The target was a RidA family protein from an uncultured Litoreibacter species. The binding site centred on its N-terminal strand, with nearby loops and a short stretch of helix alongside.

Target sequence: MLTKEINPTKAIYAASRDYVHAMEVTEATRQLFVSGTMGLAEDGSAPASLDDQLELIWSNIRCILAEAGMSVSNIVRLTSYLARPEFAEKNQIAREKALNGRAVPTTAIVITPLDPSWLVEIEVVAMS

Starting design, a 73-residue minibinder: SDRDDAERVAELAEEDPGSTYSLNMPDGVLRLIPTPEGPVVRFQNPDLPLIFEIPAEAGADAIERELRRAARQ

Here is the predicted structure of the unmutated complex.
Amino acid sequence: MLTKEINPTKAIYAASRDYVHAMEVTEATRQLFVSGTMGLAEDGSAPASLDDQLELIWSNIRCILAEAGMSVSNIVRLTSYLARPEFAEKNQIAREKALNGRAVPTTAIVITPLDPSWLVEIEVVAMS
Amino acid sequence: SDRDDAERVAELAEEDPGSTYSLNMPDGVLRLIPTPEGPVVRFQNPDLPLIFEIPAEAGADAIERELRRAARQ
């Protein structure tokens, strides 16, 4: 798989360091569409803290990717659903760490979750 | 092969030195990144920090050598 960042610097607002405007993917033979993943423990319980849910959400995403023979380097876009706007900074830091500083096309938006204990949900698309 | 991947990235650096590319490999990601001093080639394991970074102008032989050195780690 070959990816190219499409991140124009003219006639459009600047992307932040943690995402790019677009990513072109060529020479991919597999696509993985991951359901919205929550920061839940194995028994389905949600930890009270955002930090614990962010650690679990990336552990859960890595588990799903590994089952498909993929890693975080195969992620080509993601969407973060946040229960509150003040979660944005910690979500960005956790994402940057999880992606080893790789920037991918990203949406982050505030929503009302289906369960009030779910502070963050992430939907991933991966390719190889 | 490490040779094919090194040649691919060296060619991209000549044809499109202003763009960021990533080439997924079984053991990491080979990246071409523009800098003010010219494009660099970086290799990162998905779970570990940067393994190597060299100027892209060093060419395919140098990139292949670094990929082979990284495989011994």
């Amino acid at each position: 798989m070959l990816t190219k960042e499409i991140n124009p610097t003219k006639a459009i607002y600047a992307a932040s360091r943690d995402y790019v405007h677009a990513m072109e993917v060529t020479e991919a033979t597999r696509q993985l569409f991951v359901s919205g993943t929550m920061g839940l423990a194995e028994d389905g319980s949600a930890p009270a803290s955002l930090d614990d849910q962010l650690e679990l959400i990336w552990s859960n995403i890595r588990c799903i990717l590994a089952e498909a023979g993929m890693s975080v380097s195969n992620i080509v876009r993601l969407t973060s659903y946040l229960a509150r706007p003040e979660f944005a900074e910690k979500n960005q830091i956790a994402r940057e760490k999880a992606l080893n500083g790789r920037a991918v096309p990203t949406t982050a938006i505030v929503i009302t979750p289906l369960d009030p204990s779910w502070l963050v949900e992430i939907e991933v698309v991966a390719m190889s | 092969s490490d040779r094919d991947d090194a040649e691919r990235v060296a060619e991209l650096a000549e044809e499109d030195p202003g763009s960021t590319y990533s080439l997924n490999m079984p053991d990491g990601v080979l990246r071409l990144i523009p800098t003010p001093e010219g494009p660099v080639v970086r290799f990162q394991n998905p779970d570990l920090p940067l393994i190597f970074e060299i100027p892209a102008e060093a060419g395919a032989d140098a990139i292949e050598r670094e990929l082979r050195r990284a495989a011994r780690q």

Every structure and outcome here was computed, not measured. In the starting model, the binder's first strand paired with the target's N-terminal segment through backbone hydrogen bonds. Each step changed the binder and was compared with the incumbent, the best design up to then.

## Step 1: Y21F and S22V

On the binder's first strand, Tyr21 lay against target Leu2 and Lys4, and Ser22 paired its backbone with target Thr3. Bearing Y21F and S22V, the binder was predicted to bind much less strongly. No reliable complex emerged. Both changes removed a hydroxyl, but the starting contacts did not show why that should matter.

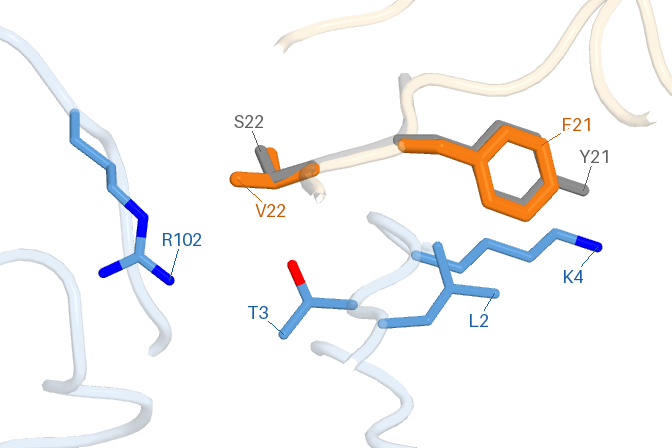
Y21F and S22V near target Leu2, Thr3 and Lys4, with old side chains gray, new ones orange and target residues blue. Throughout, dashed lines are the polar contacts of just the one model drawn; the text counts only contacts that most of the models share.

## Step 2: N45R, P46R and D47E

In a binder loop, Pro46 made a backbone hydrogen bond to target Asn100. Its neighbours Asn45 and Asp47 grazed that residue, and Asp47 also brushed target Arg62. The call for N45R, P46R and D47E was that predicted binding stayed about flat, so they were not kept. Only Arg46 still brushed the target, suggesting that this loop contributed little.

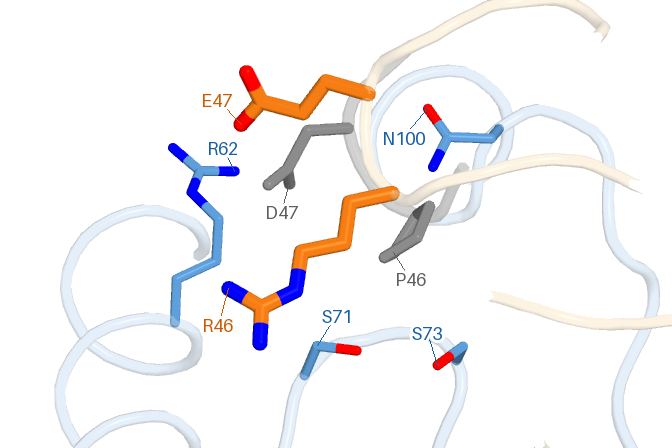
P46R and D47E with target Arg62 and Asn100.

## Step 3: R8Y, D16E and S22L

Binder Arg8, in the first helix, and Asp16, in a loop, formed salt bridges with target Glu27 and Lys4 respectively, while Ser22 paired with target Thr3. Carrying R8Y, D16E and S22L, the binder formed a weaker predicted interaction than the incumbent.

Glu16 kept its bridge, and Leu22 kept the pairing and reached target Arg102. Tyr8 touched target Leu2 and Glu27, but offered the latter a hydrogen bond without a complementary charge, a plausible cost. The salt bridge from binder Arg31 to target Glu5 also disappeared.

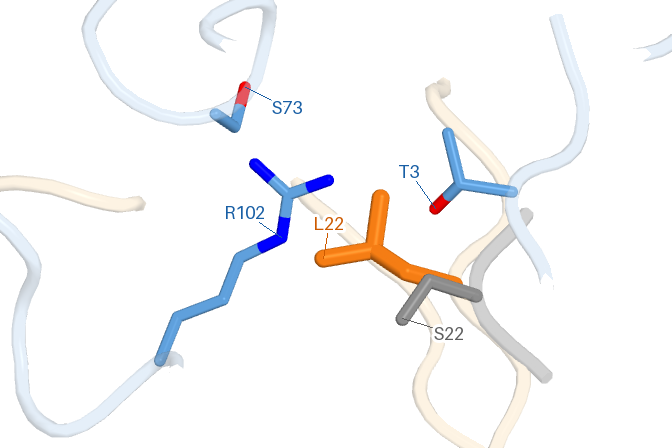
S22L with target Thr3, Ser73 and Arg102.

## Step 4: L12F and L23P

Binder Leu12, from the first helix, and Leu23, from the first strand, both rested on target Leu2. L12F and L23P likely disfavored complex formation heavily, and the model gave no trustworthy placement. Proline lacks a backbone NH and may have distorted the pairing strand, while phenylalanine may have crowded the leucine cluster.

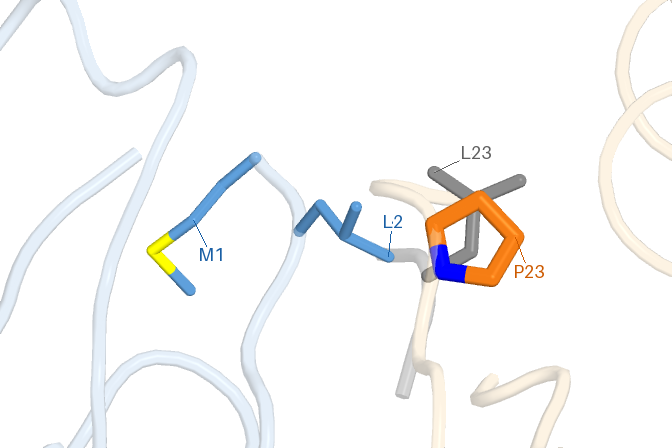
L23P laid onto the incumbent's pose, beside target Met1 and Leu2.

## Step 5: Y21E and N24R

Binder Tyr21 covered target Leu2 and Lys4. Further along the strand, Asn24 lay against target Met1, paired with its backbone, and hydrogen-bonded to the backbone of target Ser73. Bearing Y21E and N24R, the binder was expected to bind far less strongly. No dependable pose was found. Glutamate probably made a poor cover for leucine, and Arg24 may have been repelled by target Arg102.

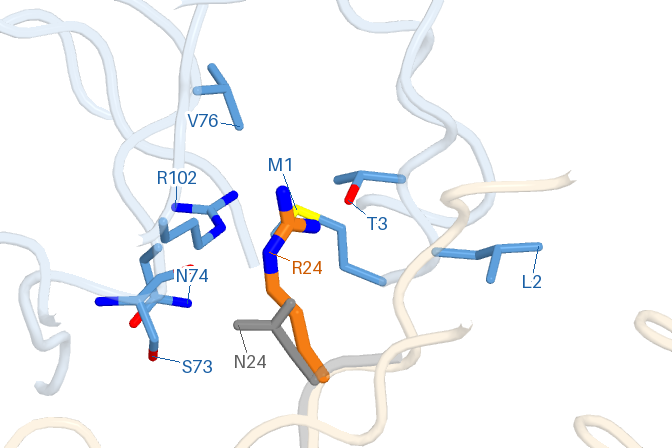
N24R laid onto the incumbent's pose, near target Met1, Ser73 and Arg102.

## Step 6: T20K and Y21I

Binder Thr20 paired with and leaned on target Glu5, next to Tyr21 on target Leu2 and Lys4. For T20K and Y21I, the call was that predicted binding went down. Lys20 kept those contacts and added a salt bridge to Glu5, while binder Arg31 lost its own. Ile21 touched only Lys4, so the shorter side chain may have cost useful coverage of Leu2.

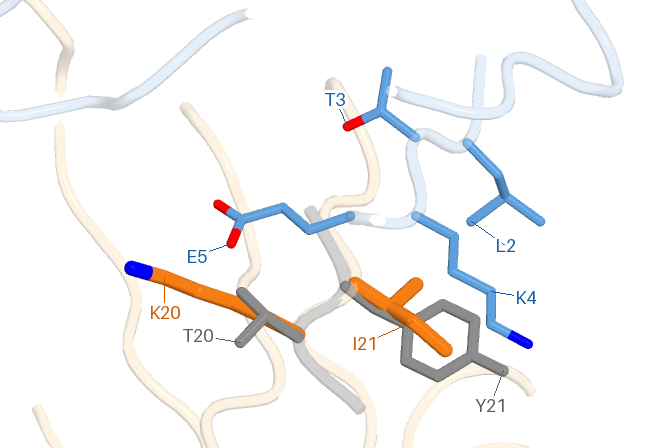
T20K and Y21I with target Leu2, Lys4 and Glu5.

## Step 7: L23Y, N24L and Q44R

Binder Leu23 sat on target Leu2, Asn24 engaged target Met1 and Ser73, and Gln44, in the third strand, skimmed target Asn100. Carrying L23Y, N24L and Q44R, the binder made a weaker modelled interaction than the incumbent.

Tyr23 touched target Met1 and Leu2. Leu24 kept the backbone pairing and met target Met1, Ser73 and Asn74, but could not hydrogen-bond to Ser73. Arg44 had no lasting contact, and binder Pro46 let go of Asn100. The broader packing did not pay off, perhaps because the larger side chain at 23 fitted less well.

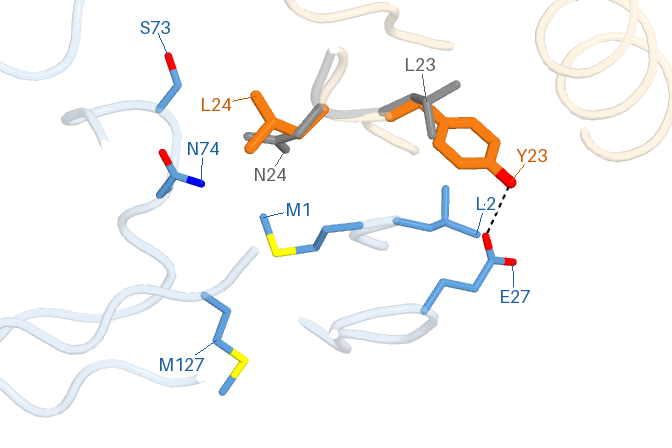
L23Y and N24L with target Met1, Leu2, Ser73 and Asn74.

## Step 8: R8Q and L23E

Binder Arg8 bridged to target Glu27, and Leu23 contacted target Leu2. R8Q and L23E likely disfavored complex formation in the prediction. Gln8 made only a neutral hydrogen bond to Glu27, and Glu23 merely grazed target Met1 and Leu2. Either the lost charge pair or the lost hydrophobic packing could have been responsible.

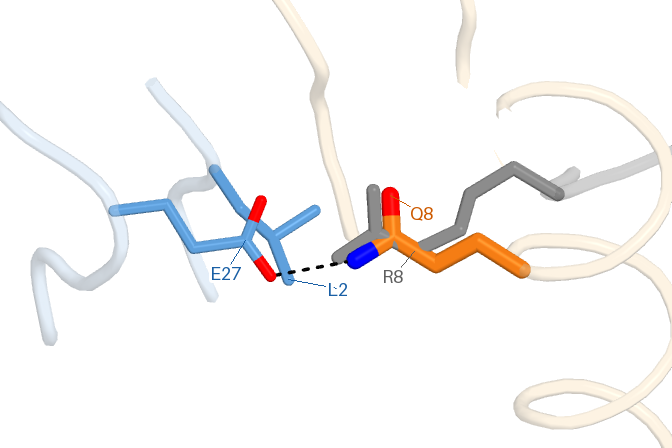
R8Q with target Leu2 and Glu27.

## Step 9: R8I, D16P and L23A

Binder Arg8 and Asp16 held the salt bridges to target Glu27 and Lys4, and Leu23 lay on target Leu2. Bearing R8I, D16P and L23A, the binder was predicted to bind much more weakly. It had no credible pose, plausibly because two charge pairs and a hydrophobic contact were removed at once.

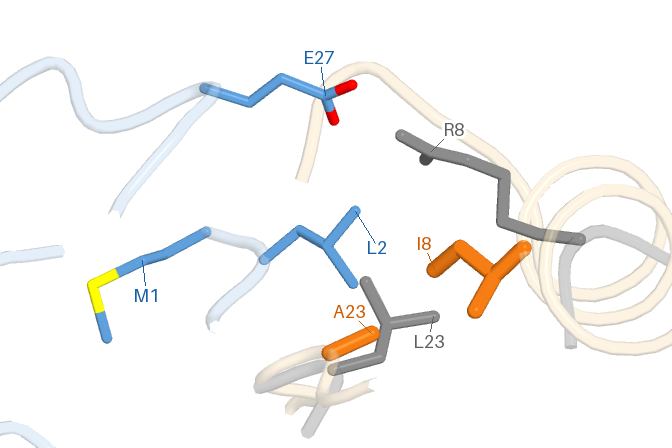
R8I and L23A laid onto the incumbent's pose, near target Leu2 and Glu27.

## Step 10: L12N, D16I and L23E

Binder Leu12 and Leu23 flanked target Leu2, while Asp16 balanced the charge of target Lys4. The call for L12N, D16I and L23E was that computed binding fell sharply. The complex could not be modelled reliably. Polar groups beside a leucine and a hydrocarbon beside a lysine probably mismatched both parts of the surface.

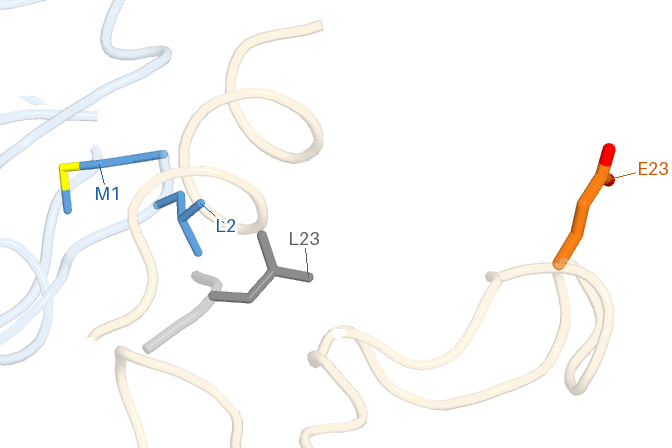
L23E laid onto the incumbent's pose, beside target Met1 and Leu2.

## Step 11: L23A and R31Y

Binder Leu23 touched target Leu2, and Arg31, on the second strand, formed a salt bridge with target Glu5. Carrying L23A and R31Y, the binder had a weaker predicted interaction than the incumbent.

Ala23 scarcely reached target Met1 and Leu2, and Tyr31 only brushed target Arg102. Binder Ser22 gained a hydrogen bond to target Thr3, but Asn24 lost its pairing with Met1. Thinner packing may have loosened that end of the strand.

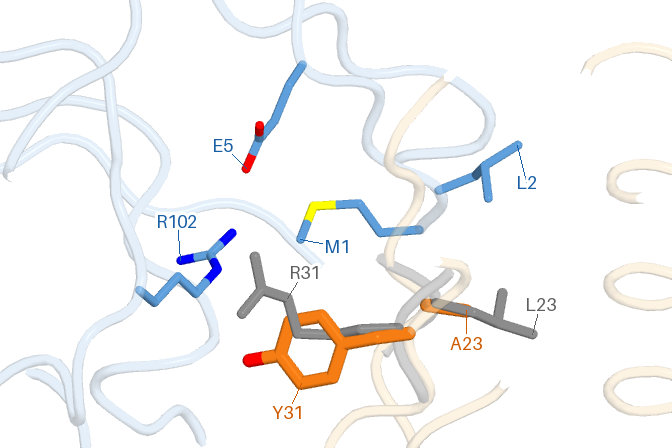
L23A and R31Y with target Met1, Leu2, Glu5 and Arg102.

## Step 12: T20N and Y21K

Binder Thr20 ran alongside target Glu5, and Tyr21 spanned target Leu2 and Lys4. T20N and Y21K likely worked strongly against complex formation, with no convincing pose in the model. Lysine at 21 would have removed the aromatic cover and put a positive charge near Lys4, a possible explanation.

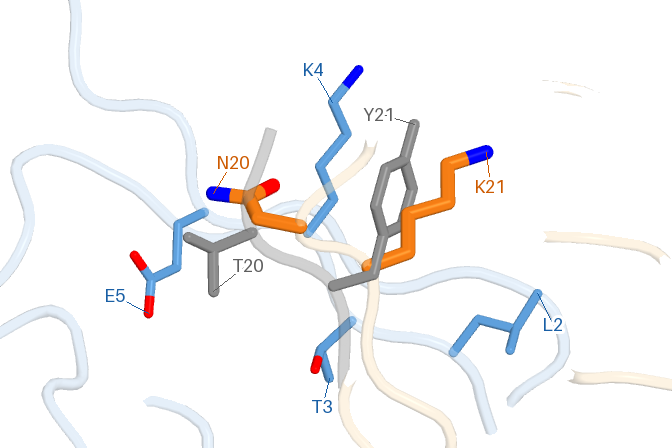
T20N and Y21K with target Leu2, Lys4 and Glu5.

## Step 13: T20N and N24T

Binder Thr20 and Asn24 paired with target Glu5 and Met1 respectively, and Asn24 also bonded to target Ser73. Bearing T20N and N24T, the binder was predicted to bind with roughly unchanged strength, and the starting design remained the incumbent.

Both positions kept their pairing and packing, though the Ser73 bond and binder Arg31's bridge to Glu5 were lost. Neither therefore seemed essential. The tolerance of T20N here also pointed to Y21K as the likelier problem in step 12.

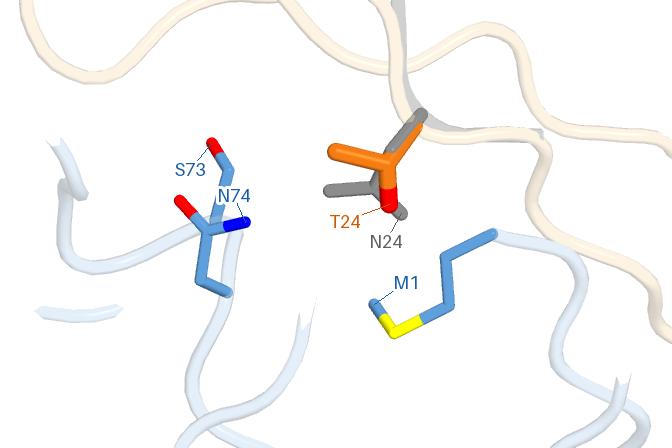
N24T with target Met1, Ser73 and Asn74.

## Step 14: N24Y, V40I and I51L

Binder Asn24 contacted target Met1 and Ser73, whereas Val40 and Ile51, in the third and fourth strands, had no stable target contact. For N24Y, V40I and I51L, the call was that predicted binding went up, and this design became the incumbent.

Tyr24 kept all of asparagine's contacts, added packing against Ser73 and hydrogen-bonded to target Arg102. Binder Pro46 lost its bond to target Asn100. A long ring with a polar tip plausibly suited this mixed surface, but Ile40 and Leu51, though still off the interface, could have helped through the fold.

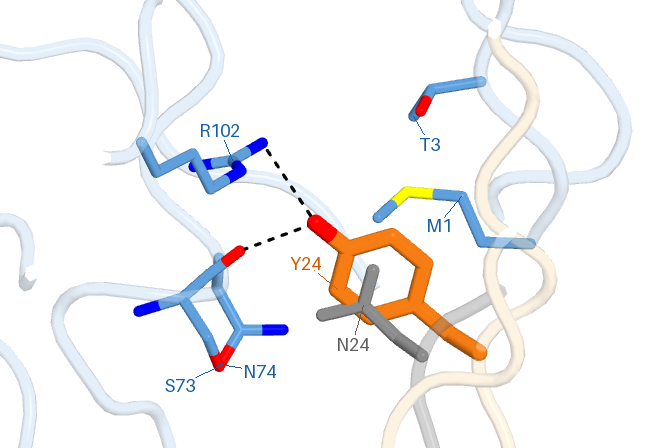
N24Y with target Met1, Ser73 and Arg102.

## Step 15: L12V and L23R

Binder Leu12 and Leu23 still enclosed target Leu2. Carrying L12V and L23R, the binder formed a far weaker predicted interaction than the incumbent.

Val12 hardly reached Leu2, while Arg23 stayed against it and formed a salt bridge with target Glu27. Binder Arg8 gained packing on Glu27, and Tyr24 gained packing on target Thr3 but lost its hydrogen bond to target Ser73. The additions apparently could not replace a close hydrophobic fit around Leu2.

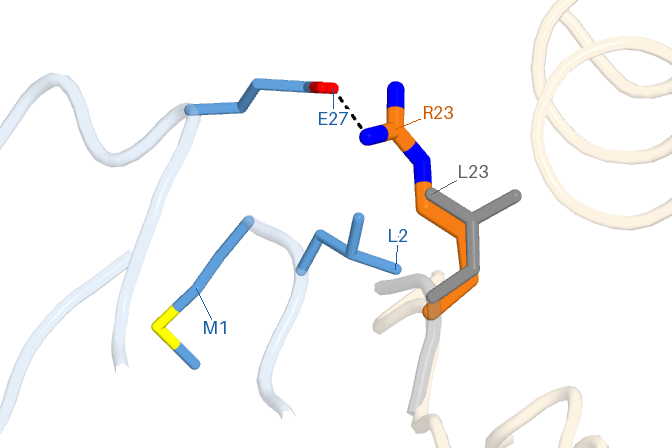
L23R with target Met1, Leu2 and Glu27.

## Step 16: D2P and L48G

Binder Asp2, at the start of the first helix, and Leu48, in a loop, made no persistent target contact. D2P and L48G likely favored complex formation in the prediction, and both joined the incumbent. Neither new residue engaged the target, so contacts did not explain the gain. Proline often suits a helix's first turn and glycine eases tight loops, so the fold may have benefited.

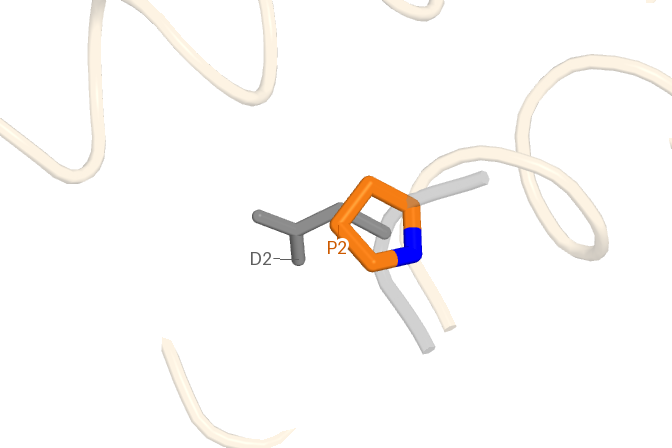
D2P, with no target residue close enough to draw.

## Step 17: S22T and L23K

Binder Ser22 paired with target Thr3, and Leu23 sat against target Leu2. Bearing S22T and L23K, the binder was expected to bind much less strongly. No reliable pose resulted. Lysine probably suited the leucine cluster poorly, although branching at 22, shared with step 1, could also have hurt.

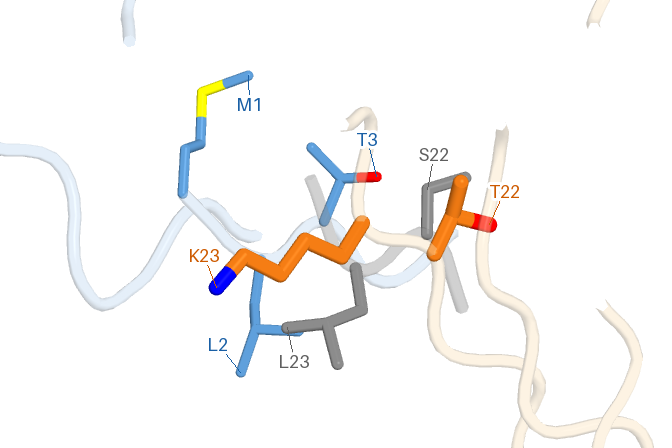
S22T and L23K with target Met1, Leu2 and Thr3.

## Step 18: D27N and R65A

Binder Asp27, in a loop, and Arg65, in the second helix, had no regular contact with the target. The call for D27N and R65A was that computed binding was essentially flat, and they were not adopted. The replacements also stayed off the interface, which probably explained the indifference.

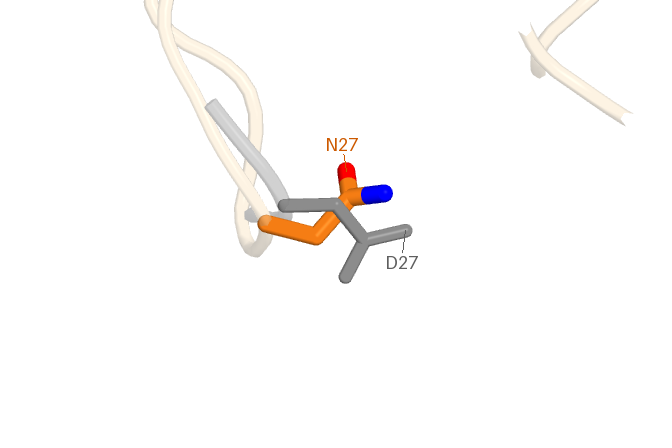
D27N, with no target residue within drawing range.

## Step 19: Y21H, Y24N and A70L

Binder Tyr21 covered target Leu2 and Lys4, Tyr24 engaged target Met1, Ser73 and Arg102, and Ala70, in the second helix, had no steady partner. Carrying Y21H, Y24N and A70L, the binder made a much weaker modelled interaction than the incumbent.

His21 touched only Lys4. Asn24 gave up the Arg102 bond and the packing on Ser73, Leu70 stayed off the interface, and binder Pro46 regained its bond to target Asn100. Losing both tyrosines probably mattered, though their shares could not be separated.

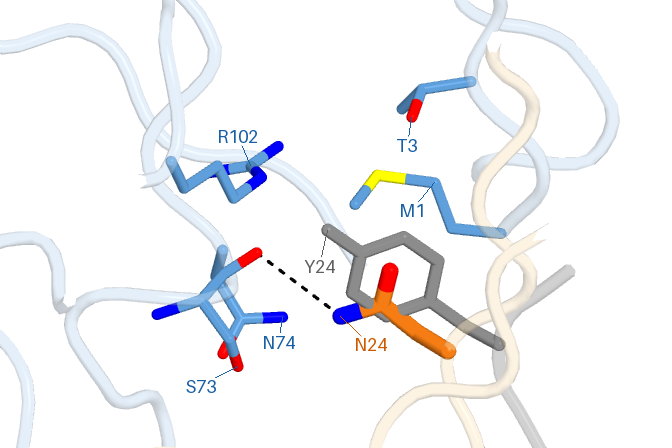
Y24N with target Met1, Ser73 and Arg102.

## The resulting design and the target's preferences

The best design came from step 16 and carried D2P, N24Y, V40I, L48G and I51L. Its interface was modelled with confidence, and it was predicted to bind better than the start.

Final sequence: SPRDDAERVAELAEEDPGSTYSLYMPDGVLRLIPTPEGPIVRFQNPDGPLLFEIPAEAGADAIERELRRAARQ

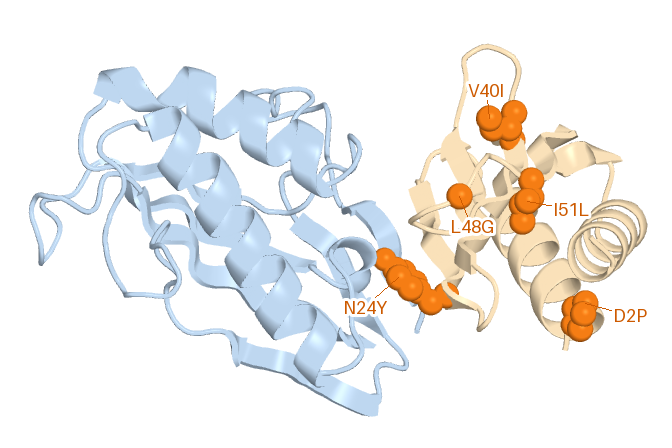
The final complex, with the target pale blue, the binder pale orange and side chains that differ from the start as orange spheres.

The predictions favored a binder strand whose positions 20, 22 and 24 paired with the backbones of target Glu5, Thr3 and Met1. Around target Leu2, they favored leucines at binder positions 12 and 23 and tyrosine at 21. Every variant altering one of these three fared worse, though always alongside other changes. Tyrosine at 24, reaching target Ser73 and Arg102, accompanied a gain, and serine remained the safest choice at 22.

At the edges, the models favored a positive residue at binder position 8 for target Glu27 and a negative one at 16 for target Lys4. Position 20 accepted asparagine, while binder Arg31's bridge to target Glu5 and the loop contact with target Asn100 looked dispensable. The predictions argued against proline in the pairing strand and against charged, smaller or bulkier replacements around target Leu2, even when these added contacts elsewhere.